Antibody Fv design against the Vampirovibrio ATP synthase epsilon subunit

An aspartate in a short loop marked this site on the F1 epsilon subunit of Vampirovibrio ATP synthase. It lay between a largely hydrophobic face of β-strands and a helical region bearing both positive and negative charges. Every structure here was modelled, and every change in binding was a computed estimate rather than a measurement.

Target sequence: MLLKIVTPERVVVETEVESFVGKTIDGMIGIQSRHIPLVTPLTVGIMSYTQNGQKYPLAVMGGLLSTDGKQVTVLTDAAELSREIDSVRATRAKERAEAELRQLSDRREIAQAQESLARALTRLKLVNGKKG

Starting Fv: VH: QVQLQQSGAELARPGASVKLSCKATGYTFTLYLIQWVKQRPGQGMEWIGAIVPLPGTTRYTQKFKGKATLTADKSSSTAFMQLRSLASEDSAVYYCARGKTLSSSFELSYWGQGTTLTVSS VL: QAVVTQESALTTSPGETVTLTCRSSTGAVKAAHYANWVQEKPDHLFTGLIGGTSNRVPGVPARFSGSLIGDKAALTITGAQTEDEAIYFCALLYSTFWVFGGGTKLTVL

Predicted structure:
Amino acid sequence: MLLKIVTPERVVVETEVESFVGKTIDGMIGIQSRHIPLVTPLTVGIMSYTQNGQKYPLAVMGGLLSTDGKQVTVLTDAAELSREIDSVRATRAKERAEAELRQLSDRREIAQAQESLARALTRLKLVNGKKG
Amino acid sequence: QVQLQQSGAELARPGASVKLSCKATGYTFTLYLIQWVKQRPGQGMEWIGAIVPLPGTTRYTQKFKGKATLTADKSSSTAFMQLRSLASEDSAVYYCARGKTLSSSFELSYWGQGTTLTVSS
Amino acid sequence: QAVVTQESALTTSPGETVTLTCRSSTGAVKAAHYANWVQEKPDHLFTGLIGGTSNRVPGVPARFSGSLIGDKAALTITGAQTEDEAIYFCALLYSTFWVFGGGTKLTVL
């Protein structure tokens, strides 16, 4: 099946795959050929596709997954392969979000800082834990 | 700036069909989910369904399966909703809406101005 | 199936803090419901305020905030203004389908 992962700036992935595993708020979801039609939100997390028996992880910063059984499309603001991640910038983003959380008392500002922290931690987990 | 410009008011007879439009400007149309909502006076809001313009995948609430058909025209950056077999309960204001980002595309952030449909008795 | 319930009406005064709530018939409102808050002003003018429970839509005044409080989603207006007089809808996502509450009419006197 064809996998397309698209951001406003570029097509990050466009290739034939055996499967795609995405992260939803209810857990992981696996998509293979002939899957029933589906449109679902994705959370921030490490997702993967399998090609030639090999698993390729990537960071996806939330988005929308759709499939018609022949193609899987992921629309997201950001998706990054491990080689694309600048670990210094991701570490600084983590440190900034942690510092903000220590000072914030506003529930809204805390929620925004927690989202920024989740994105930074996802990037670091991909770089530190896996090679794709 | 994101704008959703909807078609003008419609008058229809029972049993007819109508096609409502939602023209998108200020963003890349094909990338964003377009959602449709029905509001009847005093009845609140009902979510009808959504379309992903690329590749055209649709999703409907059960109540609107067979009643509504969502399509998108990439060349004009316009989403459409056709309502068939019109009845008095279809008299309502219909809105299109979009999320603020791709990562939050299912949210109801930016709204069109609405299209009033009146089904005459 | 799911029913989303809001206060039918609330009254506040300029400068006061008011909280609107949004309850799910299926249990506690969680992050998975992606609570959205939408403002309706006269002549069917709809403006998205909050998405994903707490994320303010760009351009929405800072006095609007969203949260989870107990089992409910909440919209808090800190320092209400006369222009905030409107109907406020919440919407909760159940899997991939939105369900709206009946709306809360906020009066600012």

Binder residues carry the prefix H: (heavy chain) or L: (light chain), and target residues have none. Numbering is sequential along each chain and follows no antibody scheme.

In the starting model, H:Thr101, H:Leu102 and H:Ser103 of CDR-H3 gathered around the aspartate, Asp77. Nearby, H:Leu33 touched Leu64, while CDR-H2, CDR-L3 and H:Phe106 covered the stretch from Val39 to Pro41. CDR-L1 rested on Ile25, and CDR-L2 faced the helical residues Arg108 and Glu115. Each step was made on the running best and compared with it.

Step 1. H:Leu102 to Phe and L:Asn55 to Val greatly reduced predicted binding. The leucine had nestled among Thr7, Pro8, Leu75 and Thr76, with its backbone hydrogen-bonded to Asp77, and the asparagine in CDR-L2 had hydrogen-bonded to Glu115. The variant could not be placed reliably on the target, so its contacts were unknown. A rigid ring may have fitted the leucine's niche poorly, and valine has no side-chain donor to offer a glutamate.

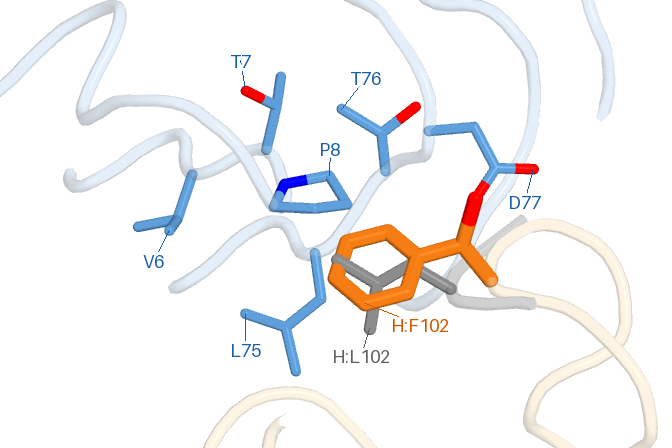
H:Leu102 to Phe near Thr7, Pro8, Leu75, Thr76 and Asp77, with the old side chain in gray, the new one in orange and target residues in blue. Throughout, dashed lines are the polar contacts of just the one model drawn; some don't hold up in repeat predictions, and the text doesn't count them.

Step 2. H:Ser103 to Asp with H:Phe106 to Tyr was strongly disfavored by the calculation. The serine had lain against Gly62 and hydrogen-bonded to Thr76, Asp77 and the Met61 backbone, while the phenylalanine had rested on Pro41. Again no trustworthy pose emerged. A carboxylate beside Asp77 was a plausible cause, although the tyrosine also brought a hydroxyl to a mostly nonpolar contact.

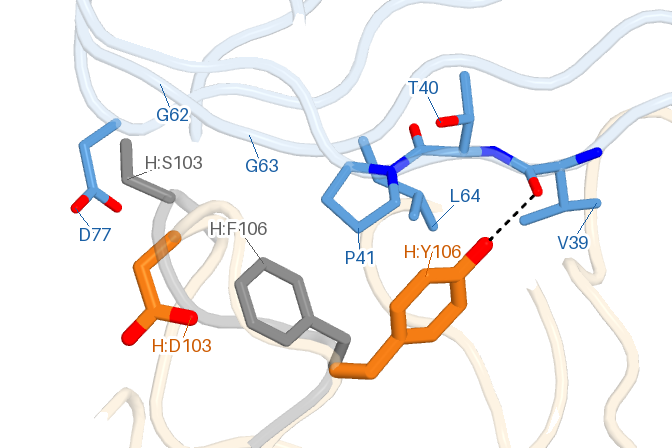
H:Ser103 to Asp and H:Phe106 to Tyr, shown with Val39, Pro41, Gly62, Leu64 and Asp77.

Step 3. H:Ser103 to His and L:Asn55 to Leu were together predicted to be highly deleterious. The docking was too uncertain to show what replaced the serine's hydrogen bonds or the asparagine's link to Glu115. Histidine can donate a hydrogen bond, but its ring probably needed more room than the serine's site allowed. Leucine removed the polar partner of Glu115.

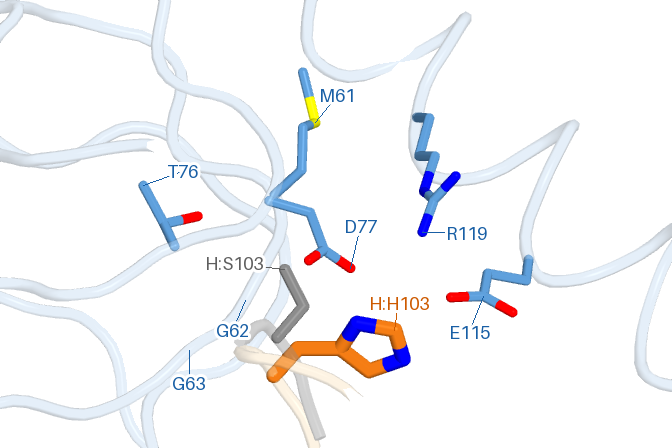
H:Ser103 to His beside Met61, Gly62, Gly63, Thr76 and Asp77.

Step 4. H:Leu102 to Lys, combined with L:Ser54 to Trp, was expected to reduce affinity sharply. The lysine kept much of the leucine's packing and hydrogen-bonded to the Thr7 backbone. In CDR-L2, the tryptophan lay against Ala111, which the serine had only grazed, and CDR-H2 gained contacts with Ser66. However, H:Ser103 lost its hydrogen bonds to the backbones of Met61 and Asp77. This suggested that the added contacts could not make up for a disturbed CDR-H3.

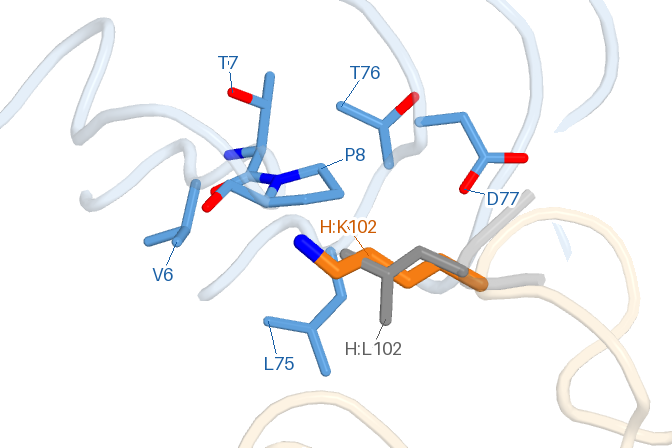
H:Leu102 to Lys among Thr7, Pro8, Leu75, Thr76 and Asp77.

Step 5. L:Ala32 to Lys and L:Thr96 to Ser improved predicted binding, and the pair was carried forward. In CDR-L1, the lysine retained the alanine's contact with Ile25 and also reached Asp26, whose charge complemented its own. In CDR-L3, the threonine had leaned on Thr40, whereas the serine hydrogen-bonded to the Val39 backbone. Losing the methyl group may have let the hydroxyl approach the strand. Either substitution could have supplied the gain.

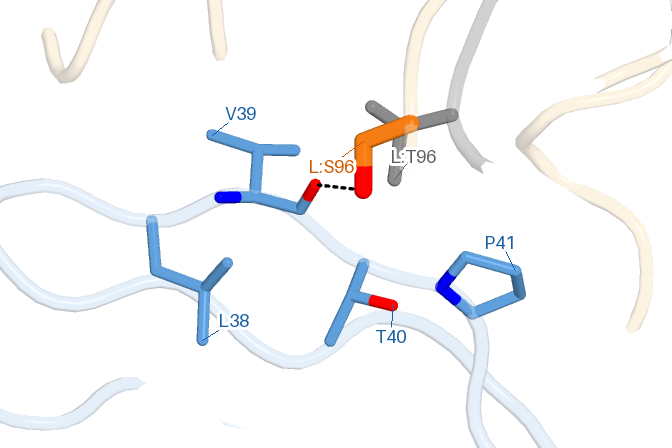
L:Thr96 to Ser alongside Leu38, Val39, Thr40 and Pro41.

Step 6. H:Arg59 to Trp plus H:Leu102 to Glu was predicted to be severely damaging. The tryptophan in CDR-H2 touched Val39, as the arginine had. The glutamate gave up the leucine's contacts with Thr7 and Pro8 and its backbone bond to Asp77, and put a negative charge close to that aspartate. H:Thr101 and H:Ser103 also lost hydrogen bonds, consistent with repulsion unsettling the loop.

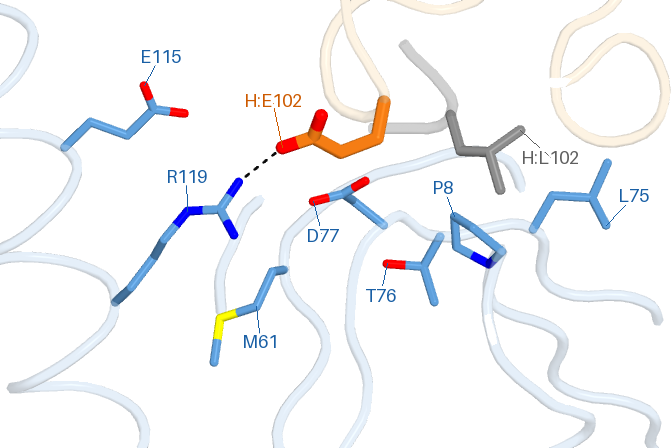
H:Leu102 to Glu near Pro8, Leu75, Thr76 and Asp77.

Step 7. H:Thr28 to Arg and H:Pro55 to Gly were favored by the calculation, giving a new running best. In CDR-H1, the threonine had made no consistent contact, and the longer arginine just reached Pro8. In CDR-H2, the proline had brushed Gln71 and Thr73, while the glycine stayed clear of the target. These faint contacts did not explain the gain, though glycine may have allowed the loop to relax.

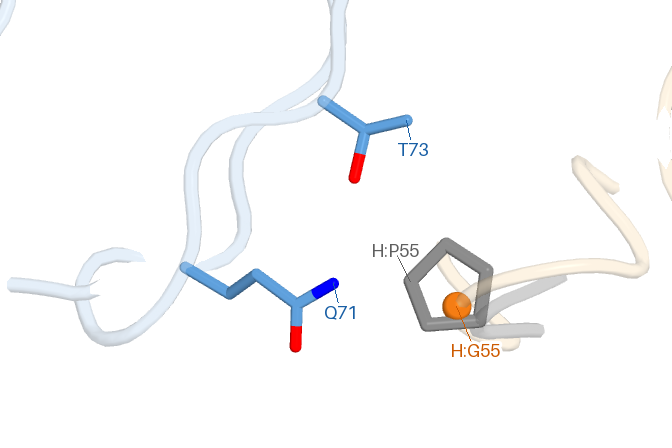
H:Pro55 to Gly, shown with Gln71 and Thr73.

Step 8. With H:Leu31 to Tyr and H:Ser103 to Asp, predicted binding fell steeply. The tyrosine in CDR-H1 kept the leucine's contact with Val6 and added Pro8, and H:Arg59 gained a bond to the Pro37 backbone. The new aspartate still lay against Gly62 and bonded to Asp77 through its backbone. Its side chain, however, lost the serine's hydrogen bonds and set a like charge beside Asp77. This substitution was shared with step 2, making it the likelier culprit.

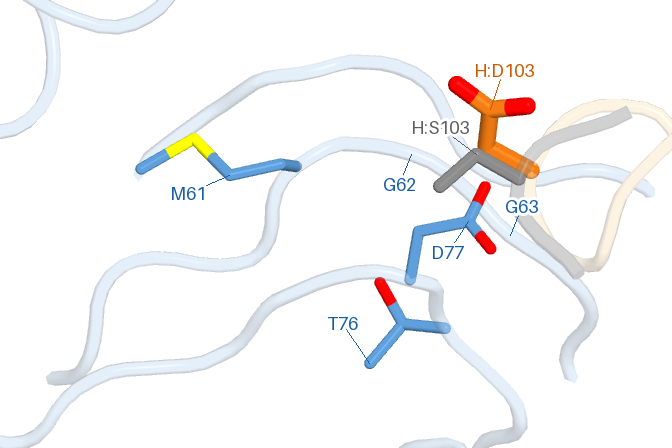
H:Ser103 to Asp beside Met61, Gly62, Thr76 and Asp77.

Step 9. H:Ser103 to Asn and H:Ser105 to Ile were expected to reduce affinity substantially. The asparagine hydrogen-bonded to Asp77 and Glu115 but lost the serine's hold on Met61 and Gly62. The isoleucine extended the Leu64 contact at H:105 to Leu75. Despite small gains elsewhere, H:Thr101 let go of Asp77, and H:Leu102 left Thr7 and Leu75. Either larger side chain could have displaced CDR-H3, even with no added charge.

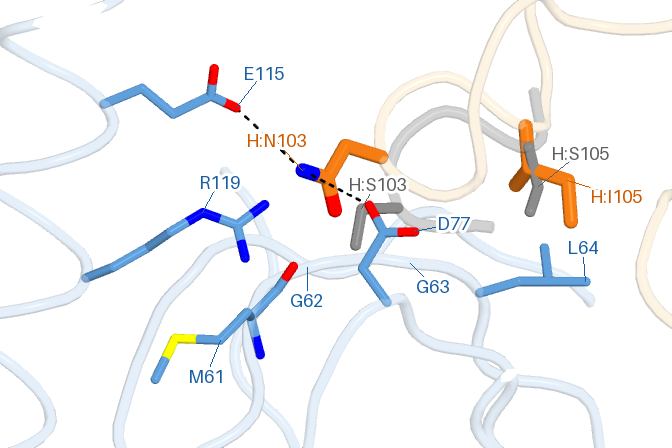
H:Ser103 to Asn and H:Ser105 to Ile, shown with Met61, Gly62, Leu64, Asp77 and Glu115.

Step 10. The calculation heavily disfavored H:Leu102 to Tyr with H:Ser103 to Lys. The tyrosine touched the same residues as the leucine but lacked its backbone bond to Asp77. The lysine left the serine's site for a salt bridge with Glu115, and H:Thr101 lost its bond to Asp77. L:Lys32 gained a salt bridge with Asp26. These ion pairs apparently could not replace the close hydrogen bonding around Asp77.

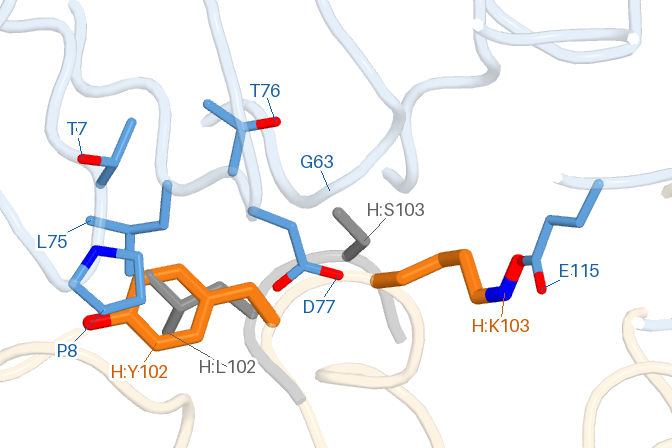
H:Leu102 to Tyr and H:Ser103 to Lys near Pro8, Leu75, Asp77 and Glu115.

Step 11. H:Ser103 to Tyr, with the reversion of L:Lys32 to Ala, brought a large drop in predicted binding. The tyrosine lay against Met61 and Gly62 and kept the backbone bond to Asp77, but the serine's side-chain hydrogen bonds disappeared, as did that of H:Thr101. The alanine only skimmed Ile25, where the lysine had packed. The reversion may have contributed, but the result matched every other enlargement of H:Ser103.

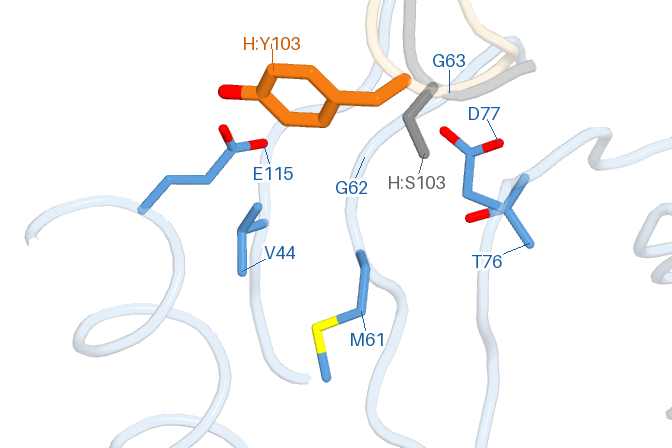
H:Ser103 to Tyr beside Met61, Gly62, Gly63 and Asp77.

Step 12. H:Thr101 to Asp and L:Ser96 to Lys were predicted to be deleterious, though less so than the earlier setbacks. The aspartate traded the threonine's hydrogen bond to Asp77 for a like-charge contact. The lysine lost the serine's bond to the Val39 backbone and made only a glancing contact with Leu38, while H:Thr57 came away from Ser66. Both substitutions removed a well-placed hydroxyl, so either could have been responsible.

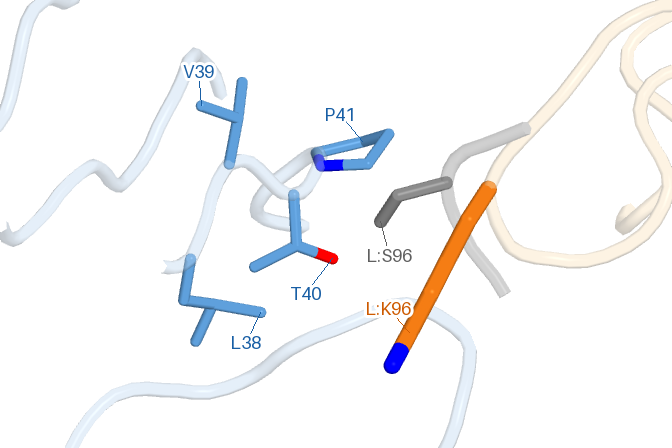
L:Ser96 to Lys alongside Leu38, Val39, Thr40 and Pro41.

Step 13. H:Thr57 to Val and L:Tyr34 to Leu were expected to enhance affinity, and the variant became the running best. In CDR-H2, the threonine had touched Ser66, whereas the valine packed against Val39 and Thr67. Exchanging a hydroxyl for a methyl plausibly suited that hydrophobic surface. In CDR-L1, the leucine kept none of the tyrosine's contacts with Ile25 and Pro41. L:Lys32 also left Ile25, and H:Leu31 left Val6, so these outer contacts appeared dispensable.

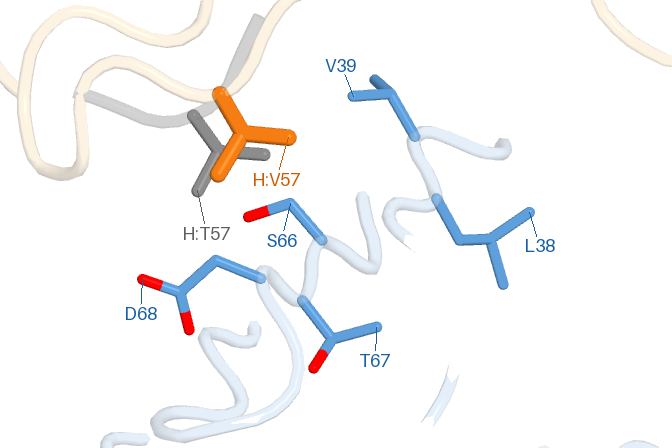
H:Thr57 to Val near Val39, Ser66 and Thr67.

Step 14. H:Ser105 to Ala and L:Val57 to Thr left predicted binding essentially unchanged, and the running best was retained. The serine had lightly touched Gly63 and Leu64, and the alanine still grazed Leu64. Position L:57 in CDR-L2 had no lasting target contact with either side chain. Small changes at such loosely engaged positions seemed to matter little.

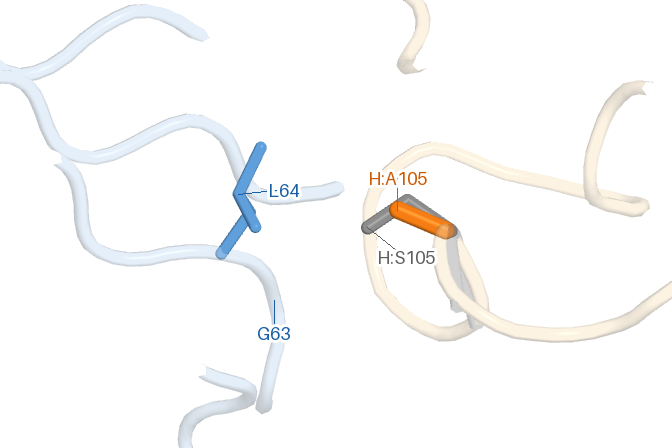
H:Ser105 to Ala beside Gly63 and Leu64.

The best design overall came from step 13. It carried H:Thr28 to Arg, H:Pro55 to Gly, H:Thr57 to Val, L:Ala32 to Lys, L:Tyr34 to Leu and L:Thr96 to Ser. Its predicted binding was far better than that of the starting Fv, and its interface was modelled with confidence.

Final Fv: VH: QVQLQQSGAELARPGASVKLSCKATGYRFTLYLIQWVKQRPGQGMEWIGAIVPLGGVTRYTQKFKGKATLTADKSSSTAFMQLRSLASEDSAVYYCARGKTLSSSFELSYWGQGTTLTVSS VL: QAVVTQESALTTSPGETVTLTCRSSTGAVKAKHLANWVQEKPDHLFTGLIGGTSNRVPGVPARFSGSLIGDKAALTITGAQTEDEAIYFCALLYSSFWVFGGGTKLTVL

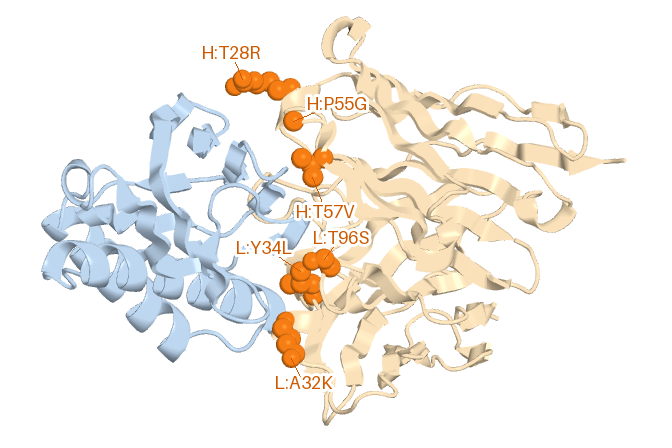
The whole final complex, with the target in pale blue, the binder in pale orange and side chains that differ from the start as orange spheres.

Substitutions always came in pairs, so the preferences of single positions remained inferences. Above all, the predictions favored an intact CDR-H3 around Asp77. That meant a neutral hydroxyl at H:101, leucine at H:102 between Pro8 and Leu75, and a small serine at H:103 bonding to Asp77 and the Met61 to Gly63 backbone. On the strand face, they favored nonpolar side chains at H:33, H:52, H:57 and H:106 over Val39, Pro41 and Leu64, with serine at L:96 bonding to the Val39 backbone and Thr40. At the rim, the final model had H:Arg28 bonded to the Pro8 backbone and L:Asn55 still bonded to Glu115.

The predictions argued against acidic residues near Asp77, aromatic or charged replacements at H:102, and anything larger than serine at H:103. New contacts elsewhere did not rescue variants that loosened this core, and every predicted gain came from substitutions outside CDR-H3.